# Redesigning a miniprotein binder of PapB

The target was PapB, the major pilus subunit operon regulatory protein of Enterobacterales.

Target sequence: MTIQSLSNIFSCAHRLIPGNTNQEHLRLLIDISTIRSDKIINALNDYFVLGESRANVCEKYNVNQGYLSLKIRELQGLSAQVYNLFPYYA

Starting binder sequence: MIEELERALARAKSLEDVKRVLRRVRRFVEREGMPEQARQLLAGIERAYRRGYDLEEMKGYLSSYLEFVRRILEARAHQ

Backbone model:
Amino acid sequence: MTIQSLSNIFSCAHRLIPGNTNQEHLRLLIDISTIRSDKIINALNDYFVLGESRANVCEKYNVNQGYLSLKIRELQGLSAQVYNLFPYYA
Amino acid sequence: MIEELERALARAKSLEDVKRVLRRVRRFVEREGMPEQARQLLAGIERAYRRGYDLEEMKGYLSSYLEFVRRILEARAHQ
């Protein structure tokens, strides 16, 4: 059993799972993104870390649902890129 | 058996279909004695369903989960 094998087994691939996303993990992904709006960042935290629905977070923070969907997709893409880079740093 | 669940998810065209697949996935995970992390992730996906995530979200997240479960099963078979 190797470090790479363990990482593959316990990783939910590169996909962030709402309600099961670690807060520090999400913070680091946002830091390497272009996302800087506190309103959007708070919505993303409620969505990914707390698992609140997209509709509820958009209502709560007065965020356009289509726009938030684009940012969710952006973060999932960044997660995939980081996942693919991981073996070169481990 | 995991392939049957993956095919059922691919065919899902409604949240009702996803709910049926989720129940089957839960039974499979319990029968196979999956590790705690796998059970916690499934519980998160079940909560997303109850919180009103749409079909695209549910299919994507459950598909990623099944890939994770497949990797666990493959690791077990290696031993």

Every structure and every shift in binding described here was computed rather than measured.

## Round 1: Position 60

Given glutamate in place of Gly60, the binder was predicted to bind the target worse. The glycine, in the binder's fourth helix, had only grazed the target's Arg15. A glutamate might have paired with that arginine, but the variant could not be placed on the target with confidence. There may have been too little room for a long, charged side chain. The starting design remained the running best.

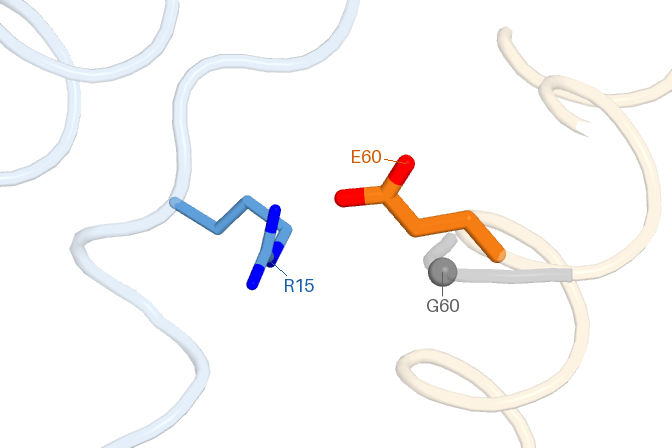
Glutamate in place of Gly60 near the target's Arg15, with the old side chain gray, the new one orange and the target's residues blue. In every panel, a dashed line is a polar contact in that particular model; the text counts only contacts that most of the models share.

## Round 2: Position 47

With serine in place of the binder's Arg47, predicted binding went down. The arginine, in the third helix, had brushed Gly19 and Asn20 in a target loop, and without it no reliable binding arrangement emerged. Such faint contacts did not explain the loss, although serine's weaker preference for helices may have contributed. The change was dropped.

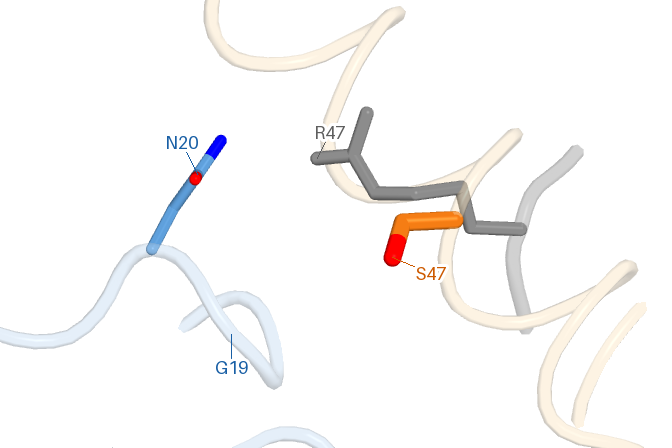
Serine in place of the binder's Arg47, beside the target's Gly19 and Asn20.

## Round 3: Position 41

Isoleucine in place of Leu41 was flagged for a large gain in predicted affinity. From the third helix, leucine had rested against the target's Asn20. Isoleucine kept that contact and also reached the target's Ile17, while the binder's Ala75 lost touch with the target's Ile9.

Leucine and isoleucine are equally large, but isoleucine branches closer to the backbone. That shape probably fitted the loop better and let one hydrophobic side chain bury another. This variant became the running best.

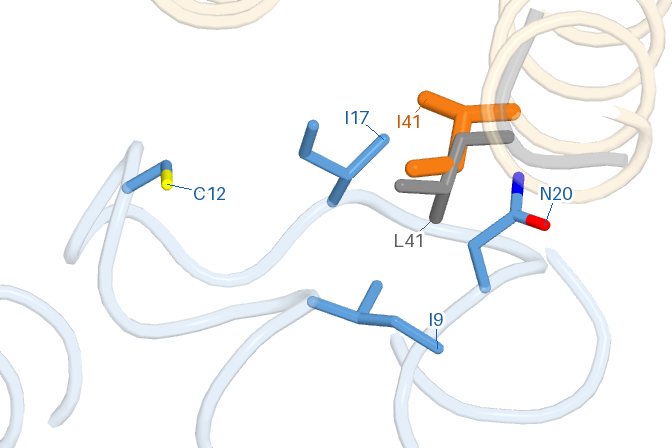
Isoleucine in place of Leu41, with the target's Ile9, Cys12, Ile17 and Asn20.

## Round 4: Positions 48 and 53

Once methionine was engineered in place of Ala48 and histidine in place of Tyr53, the modelled binder became a far tighter partner. Alanine, in the third helix, had made no lasting contact, whereas the longer methionine lay against the target's Pro18. In the binder's adjoining loop, histidine retained tyrosine's packing with the target's Pro18, Tyr47 and Ser53 and its hydrogen bond to the Gly51 backbone. It gave up the packing with the target's Gly51 and Glu52 and the bond to the Glu52 backbone.

Nearby, the binder's Glu56 gained a salt bridge to the target's Arg54, and its Glu57 settled against the target's Tyr47. The binder's Tyr61 lost packing with that tyrosine but gained a hydrogen bond to the target's Gln76, and the binder's Arg51 lost its bond to the target's Gly51 backbone.

Methionine may have helped by covering the nonpolar proline ring, and the smaller histidine by letting its neighbors settle, but their contributions could not be separated. Both were carried forward.

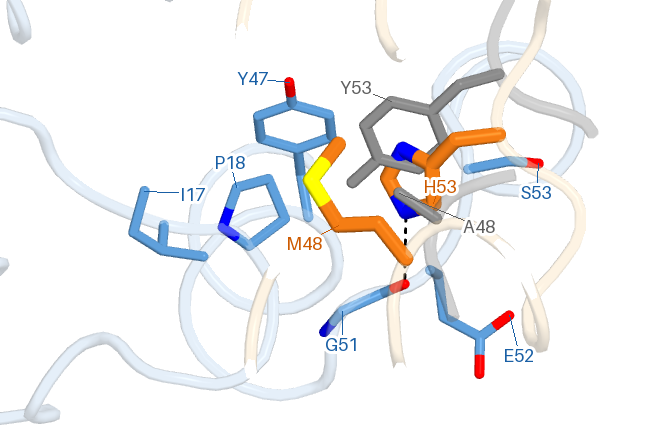
Methionine in place of Ala48 and histidine in place of Tyr53, with the target's Ile17, Pro18, Tyr47, Gly51, Glu52 and Ser53.

## Round 5: Position 65

For asparagine in place of the binder's Tyr65, the computed difference in binding was negligible. This fourth-helix tyrosine had only skimmed the target's Cys12. Asparagine made no lasting contact, though the binder's Glu67 now met that cysteine. The aromatic ring apparently contributed little, and the running best stood.

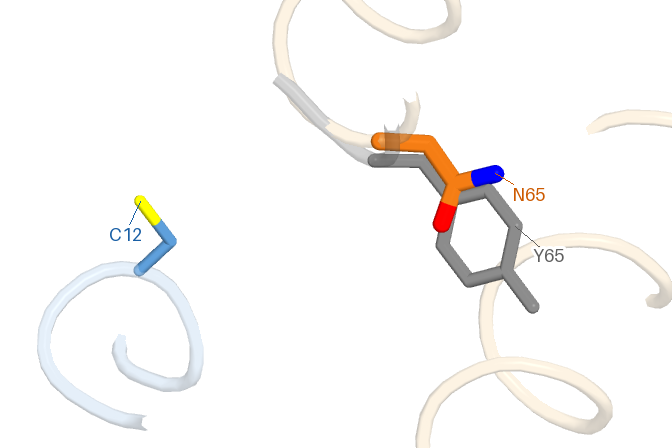
Asparagine in place of Tyr65, near the target's Cys12.

## Round 6: Position 75

Incorporating leucine in place of Ala75 was not predicted to alter affinity appreciably. Near the end of the fourth helix, alanine had no persistent partner, while leucine reached the target's Met1 and Ile9. The binder's Phe68 also traded the target's Cys12 for Ala13. The new hydrophobic contacts may have been too peripheral to matter, and the change was not kept.

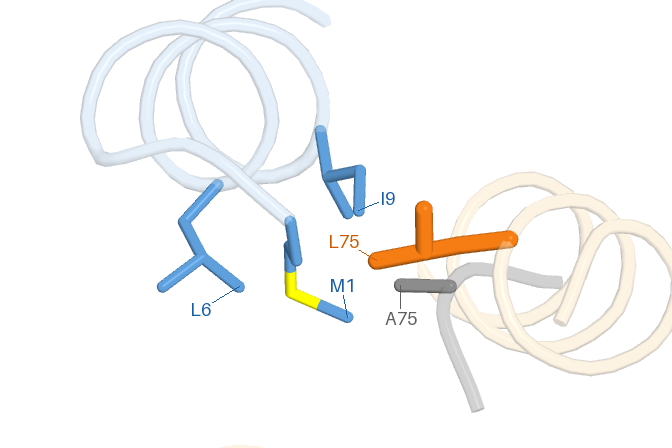
Leucine in place of Ala75, with the target's Met1, Leu6 and Ile9.

## Round 7: Position 63

Given alanine in place of Ser63, the binder was expected to bind the target much as before. Neither side chain engaged the target from this fourth-helix position, although the binder's Phe68 picked up the target's Ala13. Alanine generally favors a helix more than serine does, but no benefit showed here. The running best kept its serine.

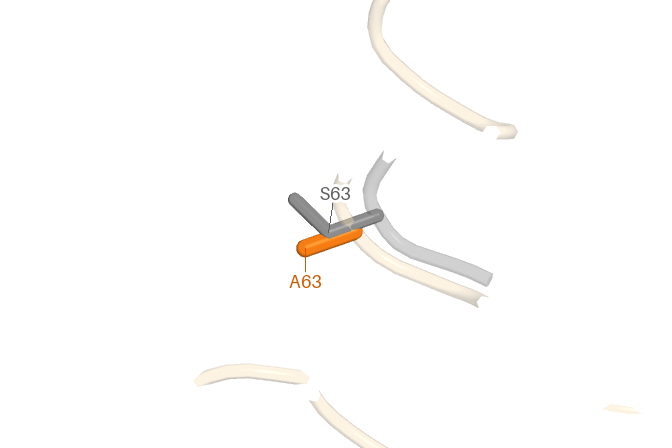
Alanine in place of Ser63, with no target residue close enough to be drawn.

## Round 8: Position 44

With alanine in place of Gly44, predicted binding went up. Glycine, in the third helix, had made only glancing contact with the target's Ile17 and Pro18. Alanine's methyl group sat against the target's Asn20.

The methyl probably filled a small gap, and replacing flexible glycine may also have steadied the helix that presented Ile41 and Met48 to the same target loop. The variant became the running best.

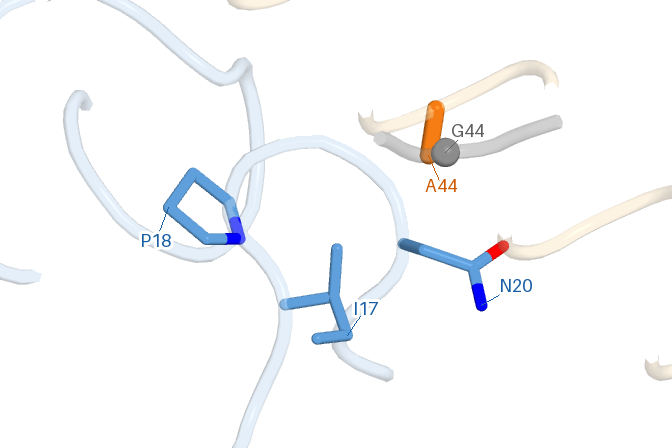
Alanine in place of Gly44, facing the target's Ile17, Pro18 and Asn20.

## Round 9: Position 37

Isoleucine in place of Gln37 was flagged for a large loss in predicted affinity. Glutamine, in the third helix, had leaned on the target's Phe10. Isoleucine met the target's Ile9 instead, and the whole binder shifted. Its Gln40 now touched the target's Leu6, and its Tyr65 the target's Phe10 and Ile17.

In exchange, the binder's Ile41, Ala44 and Met48 lost their respective holds on the target's Ile17, Asn20 and Pro18. The branched hydrophobic side chain seemed to favor a position that sacrificed the packing along this loop. The change was discarded.

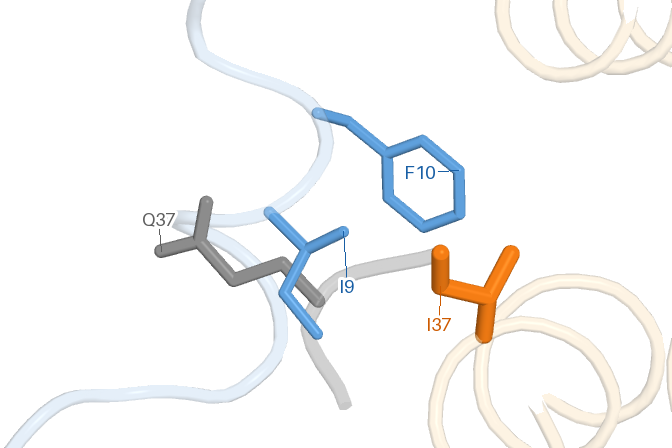
Isoleucine in place of Gln37 near the target's Ile9 and Phe10, with the old binder laid onto the new pose.

## Round 10: Position 65

When tryptophan was engineered in place of the binder's Tyr65, the modelled binder remained about as tight a partner. Tyrosine had no steady contact in the running best, and the larger ring merely grazed the target's Cys12. The binder's Ile41 gained contact with that cysteine, while its Phe68 lost the target's Phe10. Since shrinking and enlarging this side chain had made equally little difference, it probably lay outside the core of the interface. Tyrosine stayed.

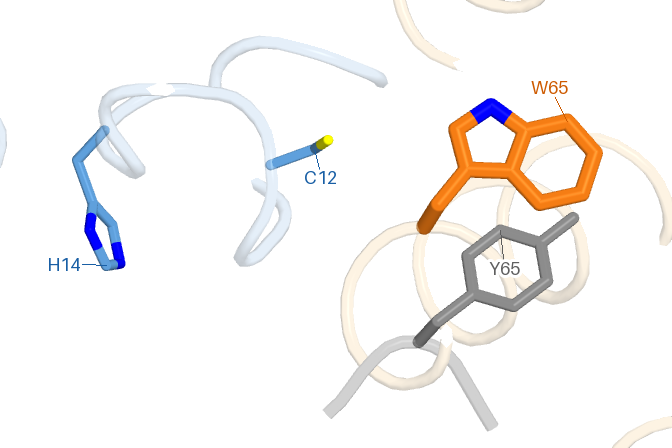
Tryptophan in place of Tyr65, near the target's Cys12 and His14.

## Round 11: Positions 53 and 67

For tyrosine in place of His53 together with arginine in place of Glu67, the computed effect was a decrease in binding. The restored tyrosine recovered its packing with the target's Gly51 and Glu52 and its hydrogen bond to the Glu52 backbone. The binder's Arg51 also bonded to the target's Gly51 backbone again. In the fourth helix, Arg67 just brushed the target's Cys12, where glutamate had made no lasting contact.

However, the binder's Glu57 lost its salt bridge to the target's Arg54 and its packing with the target's Tyr47, and the binder's Phe68 left the target's Phe10. As in round 4, histidine went with a better-seated Glu57, suggesting that tyrosine's extra contacts came at a neighbor's expense. The charge reversal at 67 could also have been responsible. Neither change was kept.

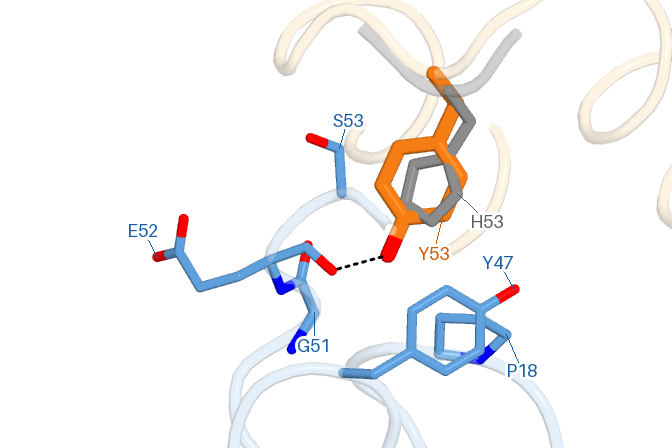
Tyrosine in place of His53, with the target's Pro18, Tyr47, Gly51, Glu52 and Ser53.

## Round 12: Positions 51 and 71

Incorporating proline in place of Arg51 and asparagine in place of Arg71 was predicted to reduce affinity sharply. From the third helix, Arg51 had donated a hydrogen bond to the backbone of the target's Leu50. Proline lost this bond and lay against the target's Gly51 and Glu52. In the fourth helix, Arg71 had lacked a steady partner, whereas asparagine bonded to the target's Asn8 backbone and touched its Ile9.

Proline has no backbone amide hydrogen and may have distorted the helix just ahead of the binder's His53 loop, though the asparagine could not be ruled out. The running best was retained.

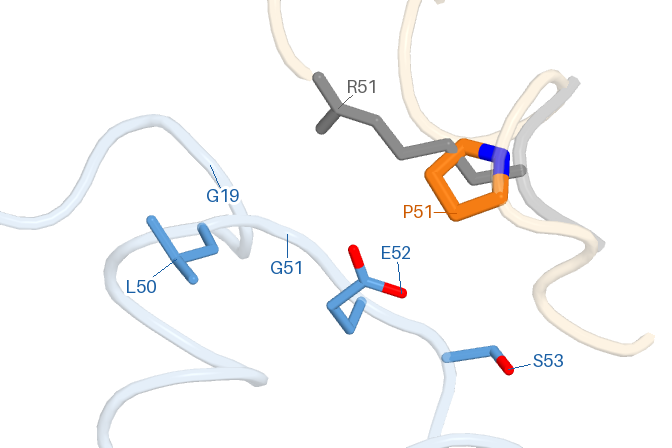
Proline in place of the binder's Arg51, with the target's Gly19, Leu50, Gly51, Glu52 and Ser53.

## Round 13: Positions 57 and 65

Given arginine in place of Glu57 and phenylalanine in place of Tyr65, the binder was predicted to bind the target far worse. Glu57, in the fourth helix, had nestled against the target's Tyr47 and Arg54, hydrogen bonding to the former and forming a salt bridge with the latter. The binder's Tyr65 had made no steady contact. The variant could not be positioned with any certainty.

Arginine at 57 would have set a positive charge beside the target's Arg54. Because position 65 had tolerated more drastic changes, this reversal was the likelier cause. Both changes were dropped.

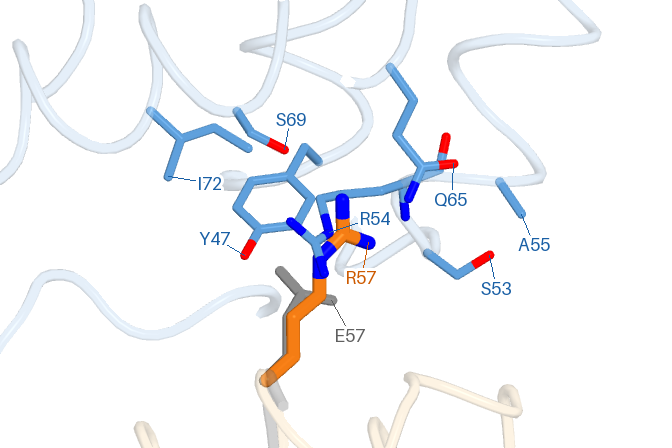
Arginine in place of Glu57 near the target's Tyr47 and Arg54, with the variant laid onto the earlier design's pose.

## Round 14: Position 37

With asparagine in place of Gln37, predicted binding stayed about level. The shorter amide no longer reached the target's Phe10, and the binder's Phe68 lost touch with it too. Glutamine's contact thus appeared dispensable, which suggested that the loss in round 9 arose from what isoleucine introduced. Glutamine remained in the running best.

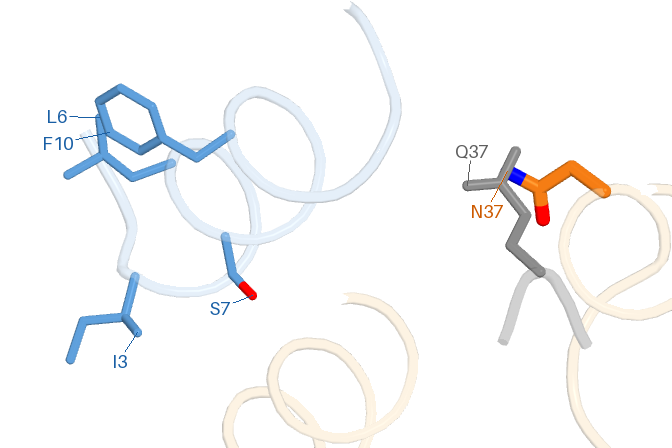
Asparagine in place of Gln37, with the target's Ile3, Leu6, Ser7 and Phe10.

## Round 15: Positions 52 and 57

Proline in place of Gly52, combined with alanine in place of Glu57, was flagged for a large loss in predicted affinity. The glycine, in the binder's loop, had only lightly touched the target's Ser53, while the glutamate had engaged the target's Tyr47 and Arg54. No dependable model of the complex resulted.

Alanine could supply neither glutamate's hydrogen bond nor its salt bridge, so the loss agreed with round 13 in pointing to Glu57. Yet rigid proline could also have reshaped a loop that relied on glycine's flexibility. Neither change was carried forward.

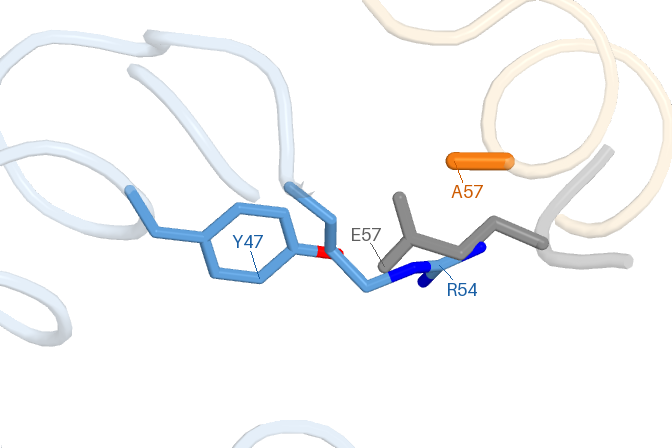
Alanine in place of Glu57, facing the target's Tyr47 and Arg54.

## Round 16: Positions 67 and 68

With leucine engineered in place of both Glu67 and Phe68, the modelled binder was an essentially unchanged partner. Leu67 reached the target's Ala13, where glutamate had lacked a steady contact, and Leu68 took over phenylalanine's packing against the target's Phe10. This part of the fourth helix apparently did not need an aromatic ring. The running best stood.

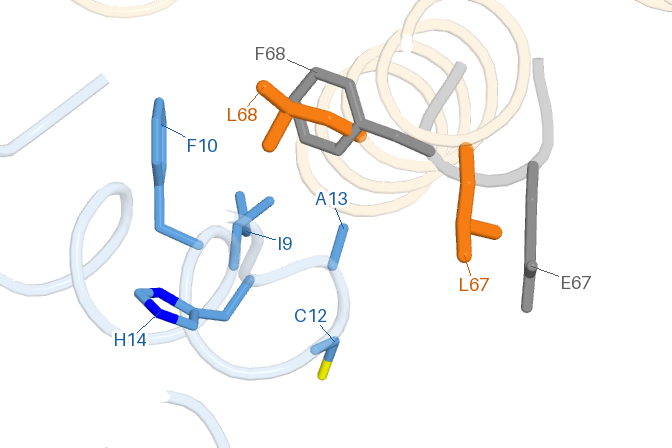
Leucines in place of Glu67 and Phe68, with the target's Ile9, Phe10, Cys12, Ala13 and His14.

## Round 17: Positions 67 and 68

For alanine in place of Glu67 and isoleucine in place of Phe68, the computed difference in binding was again minimal. Alanine, like glutamate, stayed clear of the target, while isoleucine kept the contact with the target's Phe10 and added its Ala13. The binder's Ala38 and Ile41 also met Phe10, and its Ala75 met the target's Met1, but its Glu56 lost the salt bridge to the target's Arg54. These gains and losses may have been minor or may have cancelled. The pair was not kept.

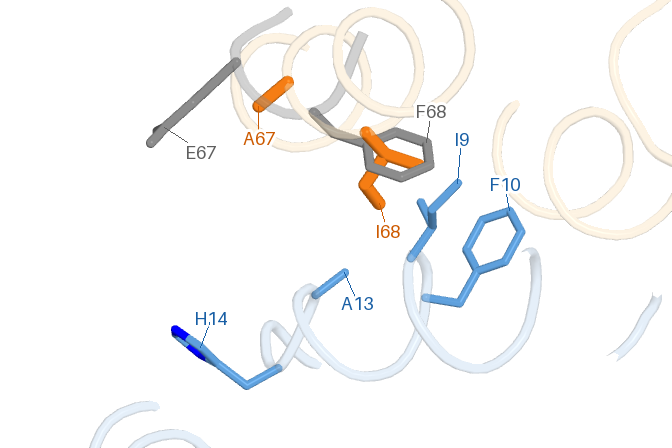
Alanine in place of Glu67 and isoleucine in place of Phe68, with the target's Ile9, Phe10, Ala13 and His14.

## Round 18: Position 68

Incorporating glutamine in place of Phe68 was predicted to leave affinity about the same. Glutamine still lay against the target's Phe10 and also touched its Cys12. That a polar side chain served as well as the hydrophobic ones suggested a partly exposed contact with little chemical preference. Phenylalanine stayed.

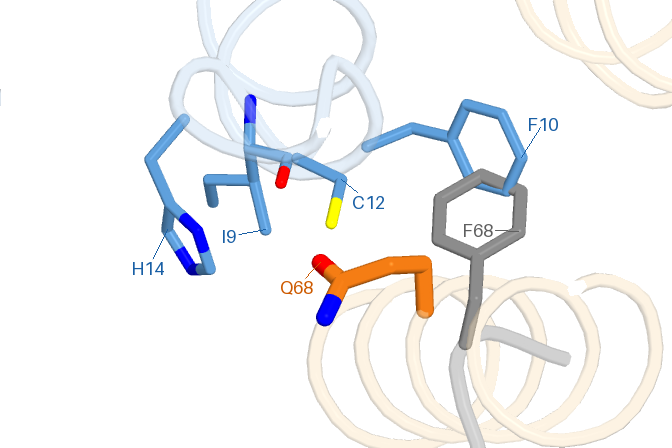
Glutamine in place of Phe68, with the target's Ile9, Phe10, Cys12 and His14.

## Round 19: Position 51

Given tyrosine in place of the binder's Arg51, the design was expected to bind the target about as well as before. The hydrogen bond to the target's Leu50 backbone gave way to packing against its Gly51, and the binder's Ala75 regained the target's Ile9. Arginine's bond was therefore replaceable, so its absence alone was unlikely to explain round 12. The change was not adopted.

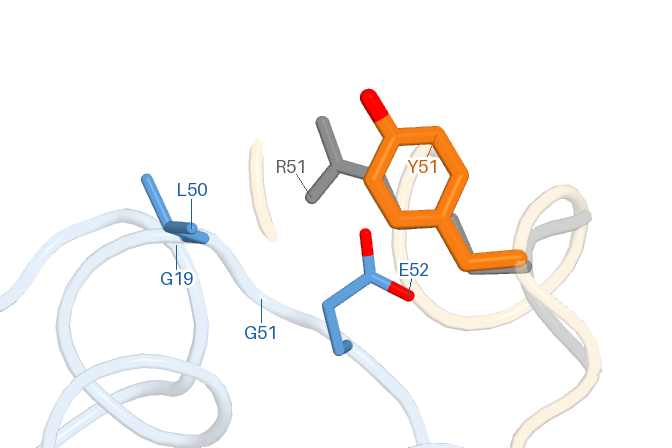
Tyrosine in place of the binder's Arg51, with the target's Gly19, Leu50, Gly51 and Glu52.

## The final design

The best design overall came from round 8. It carried isoleucine in place of Leu41, alanine in place of Gly44, methionine in place of Ala48 and histidine in place of Tyr53. Its interface was modelled with confidence, and it was predicted to bind far better than the starting design.

Final binder sequence: MIEELERALARAKSLEDVKRVLRRVRRFVEREGMPEQARQILAAIERMYRRGHDLEEMKGYLSSYLEFVRRILEARAHQ

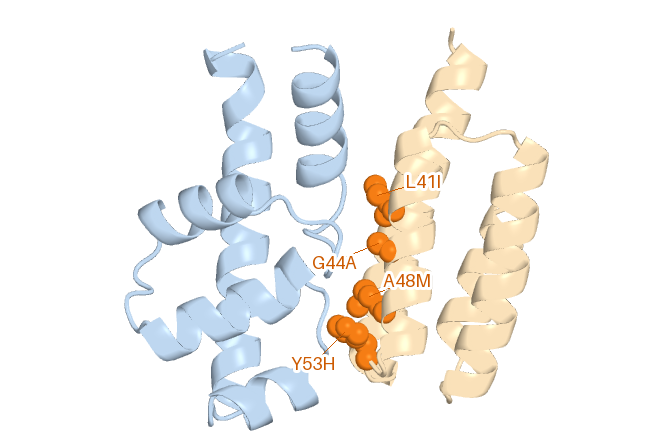
The whole final complex, with the target pale blue, the binder pale orange and the side chains that differ from the start as orange spheres.

## What the target wanted from a binder

The predictions favored close nonpolar packing along the target's loop from Ile17 to Asn20. The binder's third helix supplied it with a branched isoleucine at 41, a small alanine at 44 and a long methionine at 48. They also favored a compact histidine at 53, against the target's Pro18, Tyr47 and Ser53, although its benefit was never separated from other changes.

Acidic side chains suited the target's Arg54, which paired with the binder's Asp54, Glu56 and Glu57. Glu57 appeared especially valuable, though it was only ever replaced alongside another residue. The binder's Tyr61, never varied, joined the two regions by lying against the target's Arg15, Ile17 and Pro18 and hydrogen bonding to its Tyr47 and Gln76.

Binder positions 63, 65, 67, 68 and 75 accepted changes with little predicted effect, and extra contacts near the target's amino terminus brought no clear gain. The predictions argued against isoleucine at 37, serine at 47 and glutamate at 60. Less directly, they argued against proline at 51 or 52 and against removing or reversing the negative charge at 57.